Shaping a minibinder against a Lunatimonas signalling protein

The target comes from a Lunatimonas protein annotated as a DNA-binding response regulator/sensor histidine kinase, and may be a single domain of it.

Target sequence: MQKILLAEDDKGANLMVSKVLTSKGLQVLSAFNGQEAIELFDSNQIDLVITDIMMPIVDGIELLDYIRSTPAKGHVPIIGFSAGNKEKIFERLKINQFDLFFEKPVDLKNLAAKVFELL

The binder is a helical miniprotein of 82 residues.

Starting binder: QEFTEEEKEEIKSDLKRLFREGKYERALNLLVLVLEELDDEEGAAEVKYIQYQARENGGFSEELREKLREAAERFVDIYFPQ

Predicted structure:
Amino acid sequence: MQKILLAEDDKGANLMVSKVLTSKGLQVLSAFNGQEAIELFDSNQIDLVITDIMMPIVDGIELLDYIRSTPAKGHVPIIGFSAGNKEKIFERLKINQFDLFFEKPVDLKNLAAKVFELL
Amino acid sequence: QEFTEEEKEEIKSDLKRLFREGKYERALNLLVLVLEELDDEEGAAEVKYIQYQARENGGFSEELREKLREAAERFVDIYFPQ
Repeated sequence: MQKILLAEDDKGANLMVSKVLTSKGLQVLSAFNGQEAIELFDSNQIDLVITDIMMPIVDGIELLDYIRSTPAKGHVPIIGFSAGNKEKIFERLKINQFDLFFEKPVDLKNLAAKVFELL
Repeated sequence: QEFTEEEKEEIKSDLKRLFREGKYERALNLLVLVLEELDDEEGAAEVKYIQYQARENGGFSEELREKLREAAERFVDIYFPQ
């Protein structure tokens, strides 16, 4: 069963995304900040990461950079979510990039389809 | 997929908290996700229009905050009664 790491600090949004993905037969590991996401990423074989940009402790761009720098695991597909201005977020990106990026609110049916395309 | 009673209570609790904390963009996001999962396309569009208005105004005016609160209360009463 393919494992999705979902990093989203908003509990309700985390629940909604997780509910939809598990209904499609995916296993979802929820993190509520970037540090939890790093811990789950390091201790599990993760097939795809979904992360909010704005999170406490470690944000989604810091998580992106961490994953991309991880030997043997750095190629994992990563989808980013943001309610913020996309252009400002792209200015913060350096050498690493998300495989897909969505502005919130995210169409969950479209999200699920894109997850399966990247797996 | 149906919402369990635990899921309904978590969503209601989170919406109340987000409004109390003045996190209107987050409350709007959660409400849209819920309405889309319920296949309420018209409801989701109504809430997305409030988002559009807030972005045009450079934020949530008092009027827009009240519109969002009224929409959230109405949809919770319809779909998560009690």

The site spans a target helix carrying G12, L15, M16 and K19, an acidic patch around E8, D9, D10 and D52, and the stretch from E103 to L108. Nothing here is measured: every structure and outcome is a computer prediction. Each variant carries one or more swaps in the binder and is compared with the current lead, initially the starting design.

1. Problem: Binder E2 hydrogen-bonds through backbone to target K19, E7 lies against target L15 and salt-bridges K19, and Q51 bonds to the backbone of target K104. Will E2D+E7D+Q51R let the binder engage the target more strongly? Solution: No, predicted binding is far weaker, and the binder finds no reliable placement. A shorter acid at 7 may struggle to reach the lysine, though any of the swaps could be responsible.

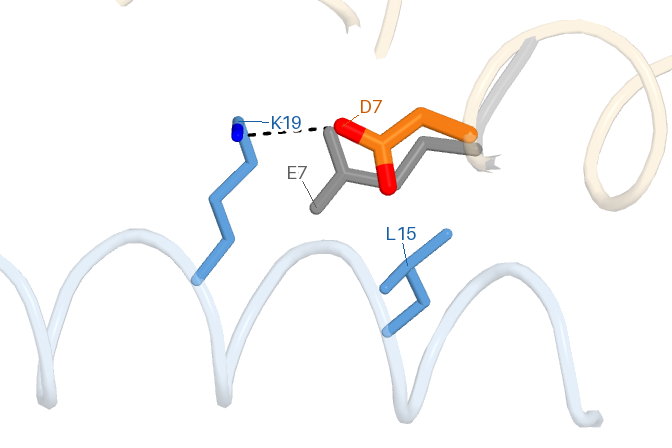
E7D beside target L15 and K19, with the old side chain gray, the new one orange and target residues blue. Here and below, any dashes link polar atoms that lie close in one sampled model; the text goes by what most predictions agree on, which may be fewer bonds.

2. Problem: On the binder's second helix, R26 salt-bridges target D9, L30 rests on target G12 and V32 on target P105. Judge R26N+L30Q+V32F: does binding drop? Solution: Yes, it drops steeply in the prediction, leaving the pose uncertain. Losing a charge pair, making a greasy contact polar and adding bulk against proline are all plausible causes.

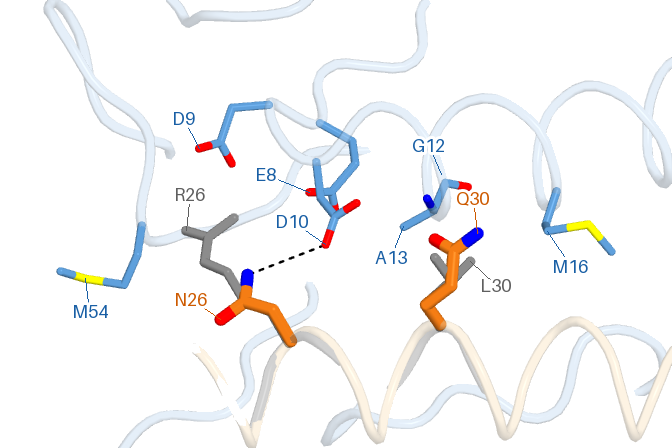
L30Q and R26N near target E8, D9, D10, G12 and M16.

3. Problem: Binder N29 sits against target K104 and P105. True or false: N29A would boost affinity. Solution: False; computed affinity falls a long way. Alanine only grazes P105, although binder R17 gains a salt bridge to target D10. In this setting, the smaller side chain seems to leave the target loop poorly supported.

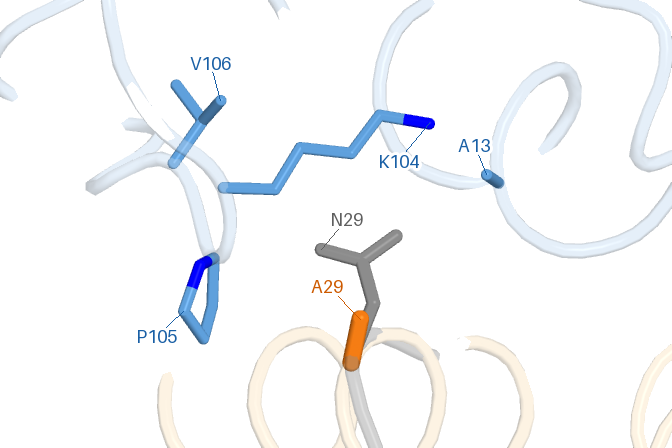
N29A with target A13, K104, P105 and V106.

4. Problem: F3, in the binder's opening loop, covers target M16 and K19, while E25 on the second helix skims target A83. Does F3V+E25G confer improved recognition? Solution: No, modelled recognition is much worse, and no dependable complex emerges. Valine offers less surface than an aromatic ring, and glycine tends to loosen helices, so either swap could hurt.

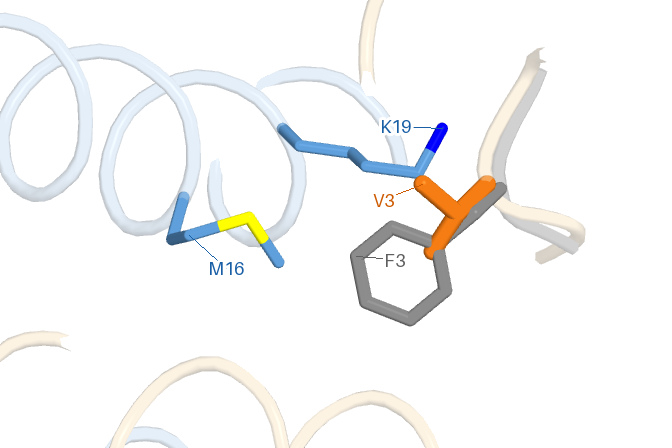
F3V next to target M16 and K19.

5. Problem: Binder Q1 has no lasting contact, while L33 nestles among target A13, M16 and L108. Does Q1E+L33V do anything to binding at all? Solution: Yes, it greatly weakens predicted binding. E1 brushes target K19 and S23, and V33 keeps M16 and L108 but loses A13. Valine's shorter reach and poorer fit in helices are possible reasons, though it is not tested alone.

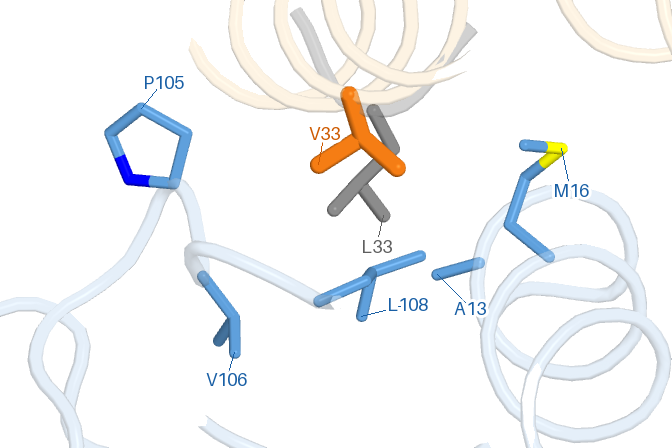
L33V among target A13, M16, V106 and L108.

6. Problem: Binder L30 lies over target G12. Will L30H give stronger engagement? Solution: No, engagement is expected to be far weaker, with no trustworthy pose. Glycine leaves the surface of the target helix exposed, and leucine probably covers it better than a polar side chain can. That would also fit the result with L30Q in variant 2.

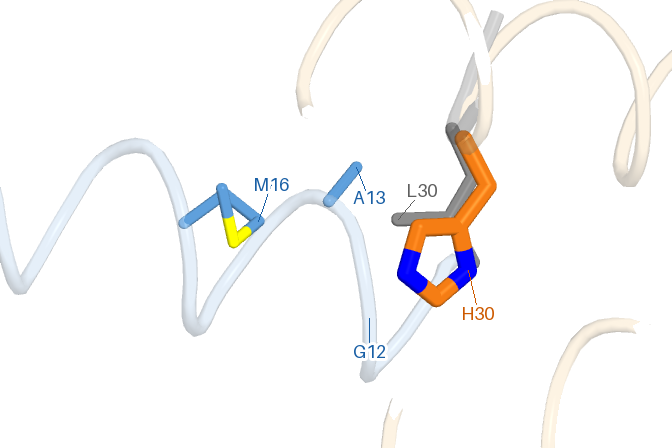
L30H facing target G12, A13 and M16.

7. Problem: Binder E36 makes only glancing contact with target V106 and D107. Judge E36R: does binding drop? Solution: No, predicted binding climbs, and this variant becomes the current lead. R36 only brushes target P105, V106 and D107, while binder R55 gains a salt bridge to target E103. Replacing an acid with a base near D107 probably makes the local charges more compatible.

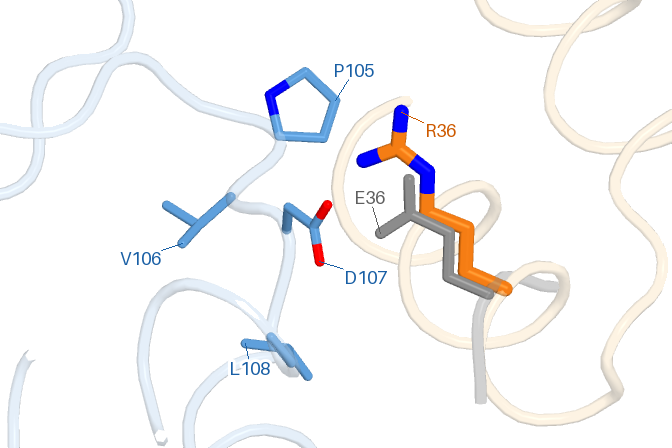
E36R alongside target P105, V106, D107 and L108.

8. Problem: Binder E2 has its backbone bond to target K19. D14, on the first helix, rests on target G12 and bonds to its backbone. True or false: E2D+D14S would raise affinity. Solution: True, computed affinity goes up, and both swaps join the lead. Both hydrogen bonds survive. Binder R26 adds a salt bridge to target D52 and a bond to the backbone of M54, while drawing close to the like-charged K104; binder L33 loses target A13. D14 sat near target D10 in the starting design, so serine may relieve repulsion, but its share of the gain is not isolated.

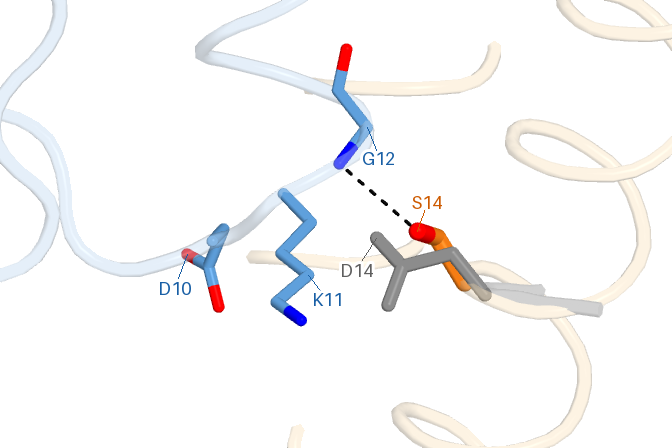
D14S near target D10, K11 and G12.

9. Problem: In the current lead, binder E25 has no persistent contact with the target. Does E25Q improve recognition? Solution: No, predicted recognition worsens. Q25 stays clear of the target too, so the contacts do not explain the loss.

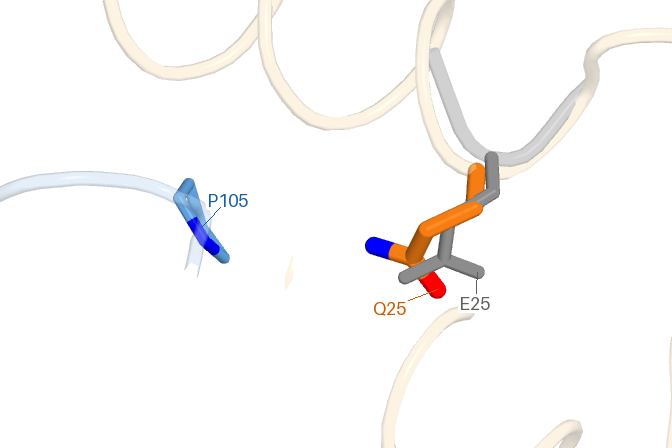
E25Q with target P105.

10. Problem: Binder E10 lies along target K11 and L15, and R36 skims target P105 through D107. Does E10D+R36H affect binding at all? Solution: Yes, modelled binding weakens sharply. Binder D10 only grazes L15, and H36 loses touch with the target. New contacts from binder R17, Q51 and R55 do not compensate. Both replacements are shorter, so lost reach may matter, as may the lost positive charge at 36.

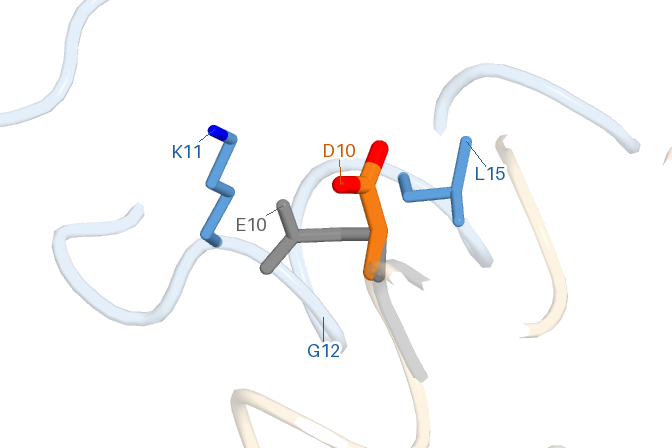
E10D beside target K11, G12 and L15.

11. Problem: Binder S14 bonds to the backbone of target G12, R26 salt-bridges target E8, D9 and D52, and N29 meets target K104 and P105. Will S14L+R26F+N29A strengthen engagement? Solution: No, the prediction is for far weaker engagement, without a settled pose. Leucine lacks serine's hydroxyl, and phenylalanine cannot pair with acids. Stripping out these polar interactions is a likely cause, though N29A may contribute.

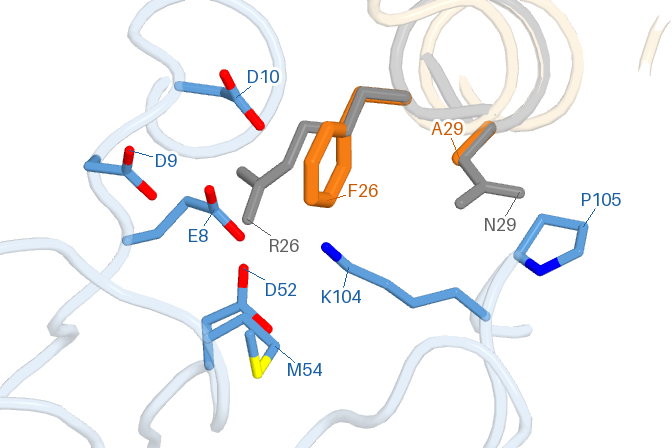
R26F and N29A laid onto the earlier design's pose, near target E8, D9, D52, K104 and P105.

12. Problem: Binder E7 touches target L15 and salt-bridges K19. N29 lies against target K104 and P105, which Q51 now only brushes. Judge E7L+N29F+Q51F: does binding drop? Solution: Yes, predicted binding drops heavily. Both new rings settle against K104 and P105, and F29 also reaches target F81 and V106. However, L7 keeps only L15, and binder D2 and I11 lose their holds on the target helix. The added bulk may shift the binder, gaining contact on one side at the other's expense.

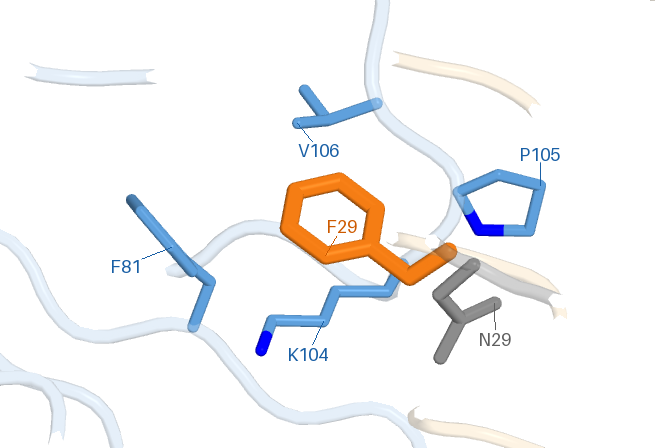
N29F among target F81, K104, P105 and V106.

13. Problem: Binder F3 covers target M16 and K19, R17 skims target K11, and R36 brushes the target loop around V106. True or false: F3L+R17H+R36P would boost affinity. Solution: False; expected affinity goes far down. L3 only grazes M16, H17 and P36 make no lasting contact, and binder R26 loses target D52. Proline may distort the second helix, and leucine appears to cover less than the ring did.

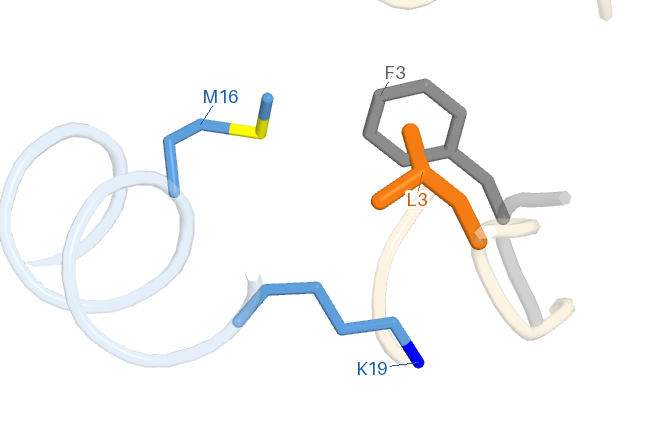
F3L next to target M16 and K19.

14. Problem: K48, on the binder's third helix, lightly touches target P105. Does K48L improve recognition? Solution: No; predicted recognition is essentially unchanged, and the lead keeps its lysine. Leucine does sit more fully against P105, but this extra nonpolar contact seems to add little.

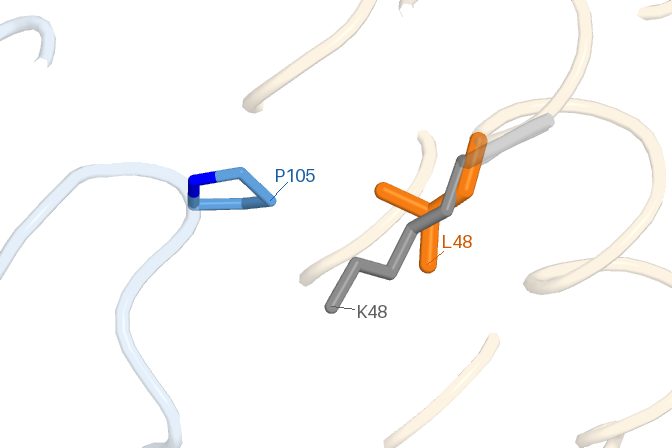
K48L beside target P105.

15. Problem: Binder F3 rests on target M16 and K19, R26 pairs with target E8, D9 and D52, and E37 leans on target M16. Does F3Y+R26E+E37L change binding at all? Solution: Yes, it weakens it greatly in the model. Y3 keeps the ring's contacts and L37 adds target V20, but E26 disengages. Binder I11 also loses target L15, and L33 loses M16. Pointing an acid at an acidic patch is the likeliest culprit, though the swaps come as a set.

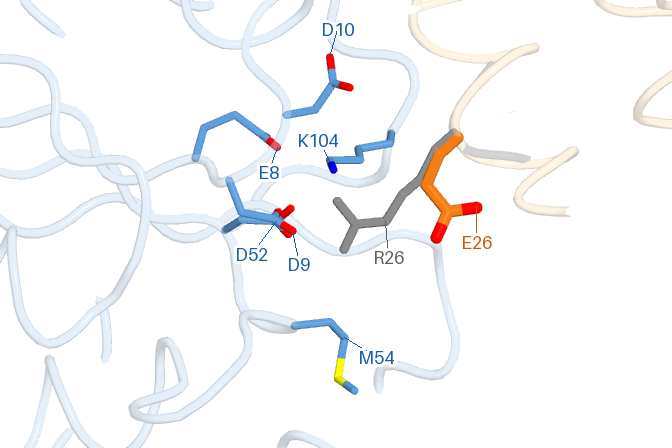
R26E facing target E8, D9, D10, D52 and K104.

16. Problem: Q1, at the binder's tip, has no steady partner on the target. Will Q1S let the binder engage more strongly? Solution: No, it is predicted to engage about as strongly, and the lead stands. Serine finds no partner either, as expected for a position outside the interface.

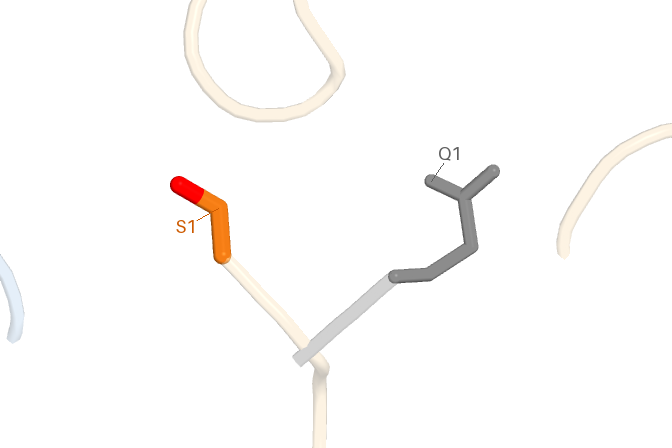
Q1S, with the old binder laid onto the new pose and no target residue near enough to draw.

17. Problem: Binder E10 lies along target K11 and L15, N29 against target K104 and P105, and L33 against target M16, V106 and L108. Judge E10I+N29A+L33E: does binding drop? Solution: No, computed binding climbs, and all three swaps enter the lead. I10 and A29 keep their predecessors' partners. E33 gives up M16 but stays against L108 and hydrogen-bonds to the backbone of V106, while binder R26 loses its bond to target M54. The new bond may secure the target loop, and isoleucine should suit L15, but no swap can claim sole credit. Since N29A alone was costly in variant 3, its effect seems to depend on the surrounding residues.

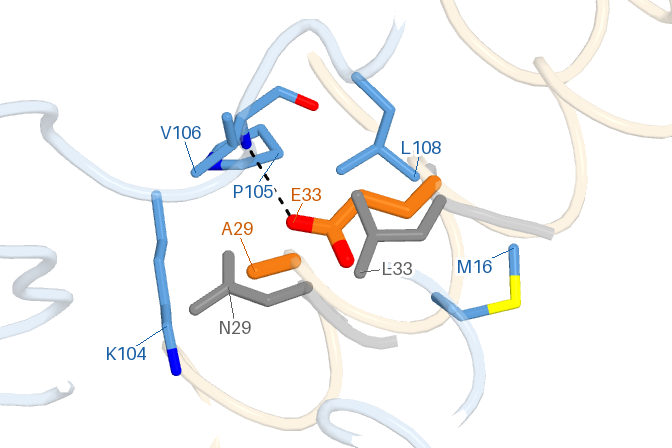
L33E and N29A with target M16, K104, P105, V106 and L108.

18. Problem: Binder E7 touches target L15 and salt-bridges K19, while E33 bonds to the backbone of target V106 and rests on L108. True or false: E7S+E33A would raise affinity. Solution: False; predicted affinity goes down. S7 keeps only L15, and A33 touches M16 in place of V106 and L108. Binder E37 takes over the salt bridge to K19, which may cushion the loss. The result suggests that at least one of the replaced glutamates is useful.

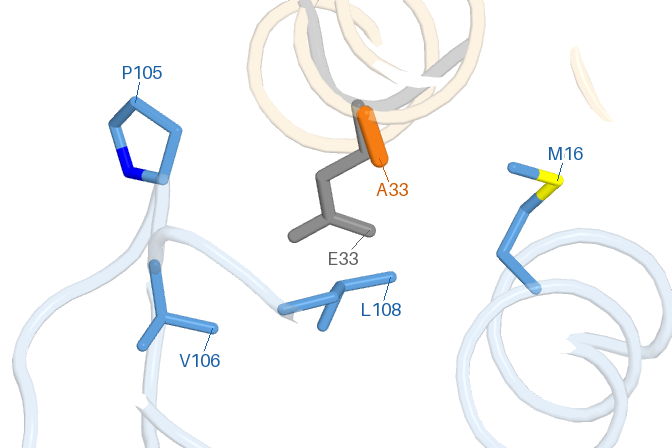
E33A near target M16, P105, V106 and L108.

19. Problem: Binder F3 covers target M16 and K19, A29 fits against target K104 and P105, and R36 skims target P105 through D107. Does F3P+A29K+R36K improve recognition? Solution: No, modelled recognition is far worse, and the binder has no convincing placement. Proline removes the aromatic cover, and a lysine at 29 could crowd or repel K104, though the separate effects are unknown.

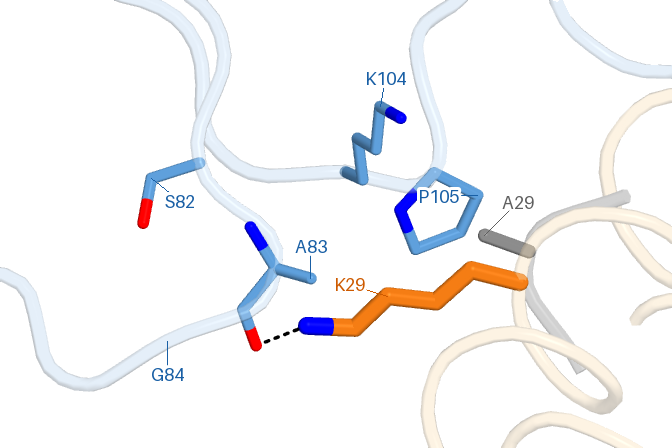
A29K beside target A83, G84, K104 and P105.

The best design overall is variant 17, which carries E2D+E10I+D14S+N29A+L33E+E36R relative to the start. It is predicted to bind far better than the starting design, with a confidently modelled interface.

Final binder: QDFTEEEKEIIKSSLKRLFREGKYERALALLVEVLRELDDEEGAAEVKYIQYQARENGGFSEELREKLREAAERFVDIYFPQ

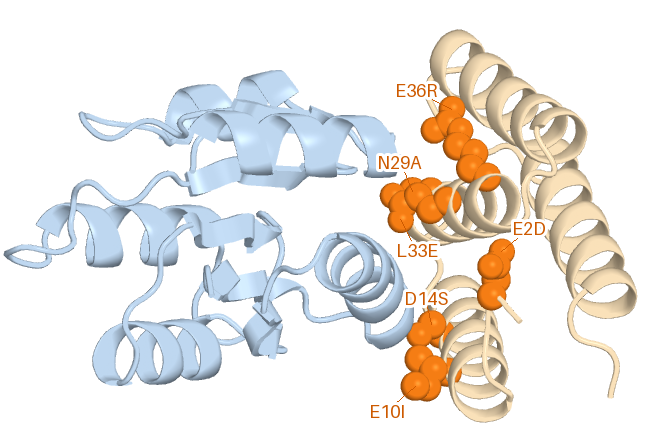
The final complex, with the target pale blue, the binder pale orange and side chains that differ from the start as orange spheres.

So what does this target want? Along its helix, the predictions favor nonpolar cover: binder L30 over target G12, I10 and I11 against L15, and V34 and an aromatic ring at 3 against M16. Polar contacts flank that cover, with binder E7 reaching target K19 and a small, neutral S14 bonding to the backbone of G12.

At the acidic patch, they favor arginine. Binder R26 pairs with target E8, D9 and D52, and R17 with D10. Every variant that replaces R26 fares far worse, although each carries other swaps too.

Along target K104 to L108, the favored combination is a compact A29, V32 against P105, and a glutamate at 33 that can bond to the backbone of V106. Arginine at 36 is preferred to glutamate near D107, even with little direct contact.

The predictions argue against histidine at 30, removing the charge at 25, or trimming 29 to alanine alone in the starting design. More tentatively, they disfavor an acid at 26, bulky residues at 29, shorter side chains at 3 and 7, and glycine or proline in the second helix. Extra nonpolar contact is no guarantee of a predicted gain, especially when it comes with the loss of a salt bridge or hydrogen bond.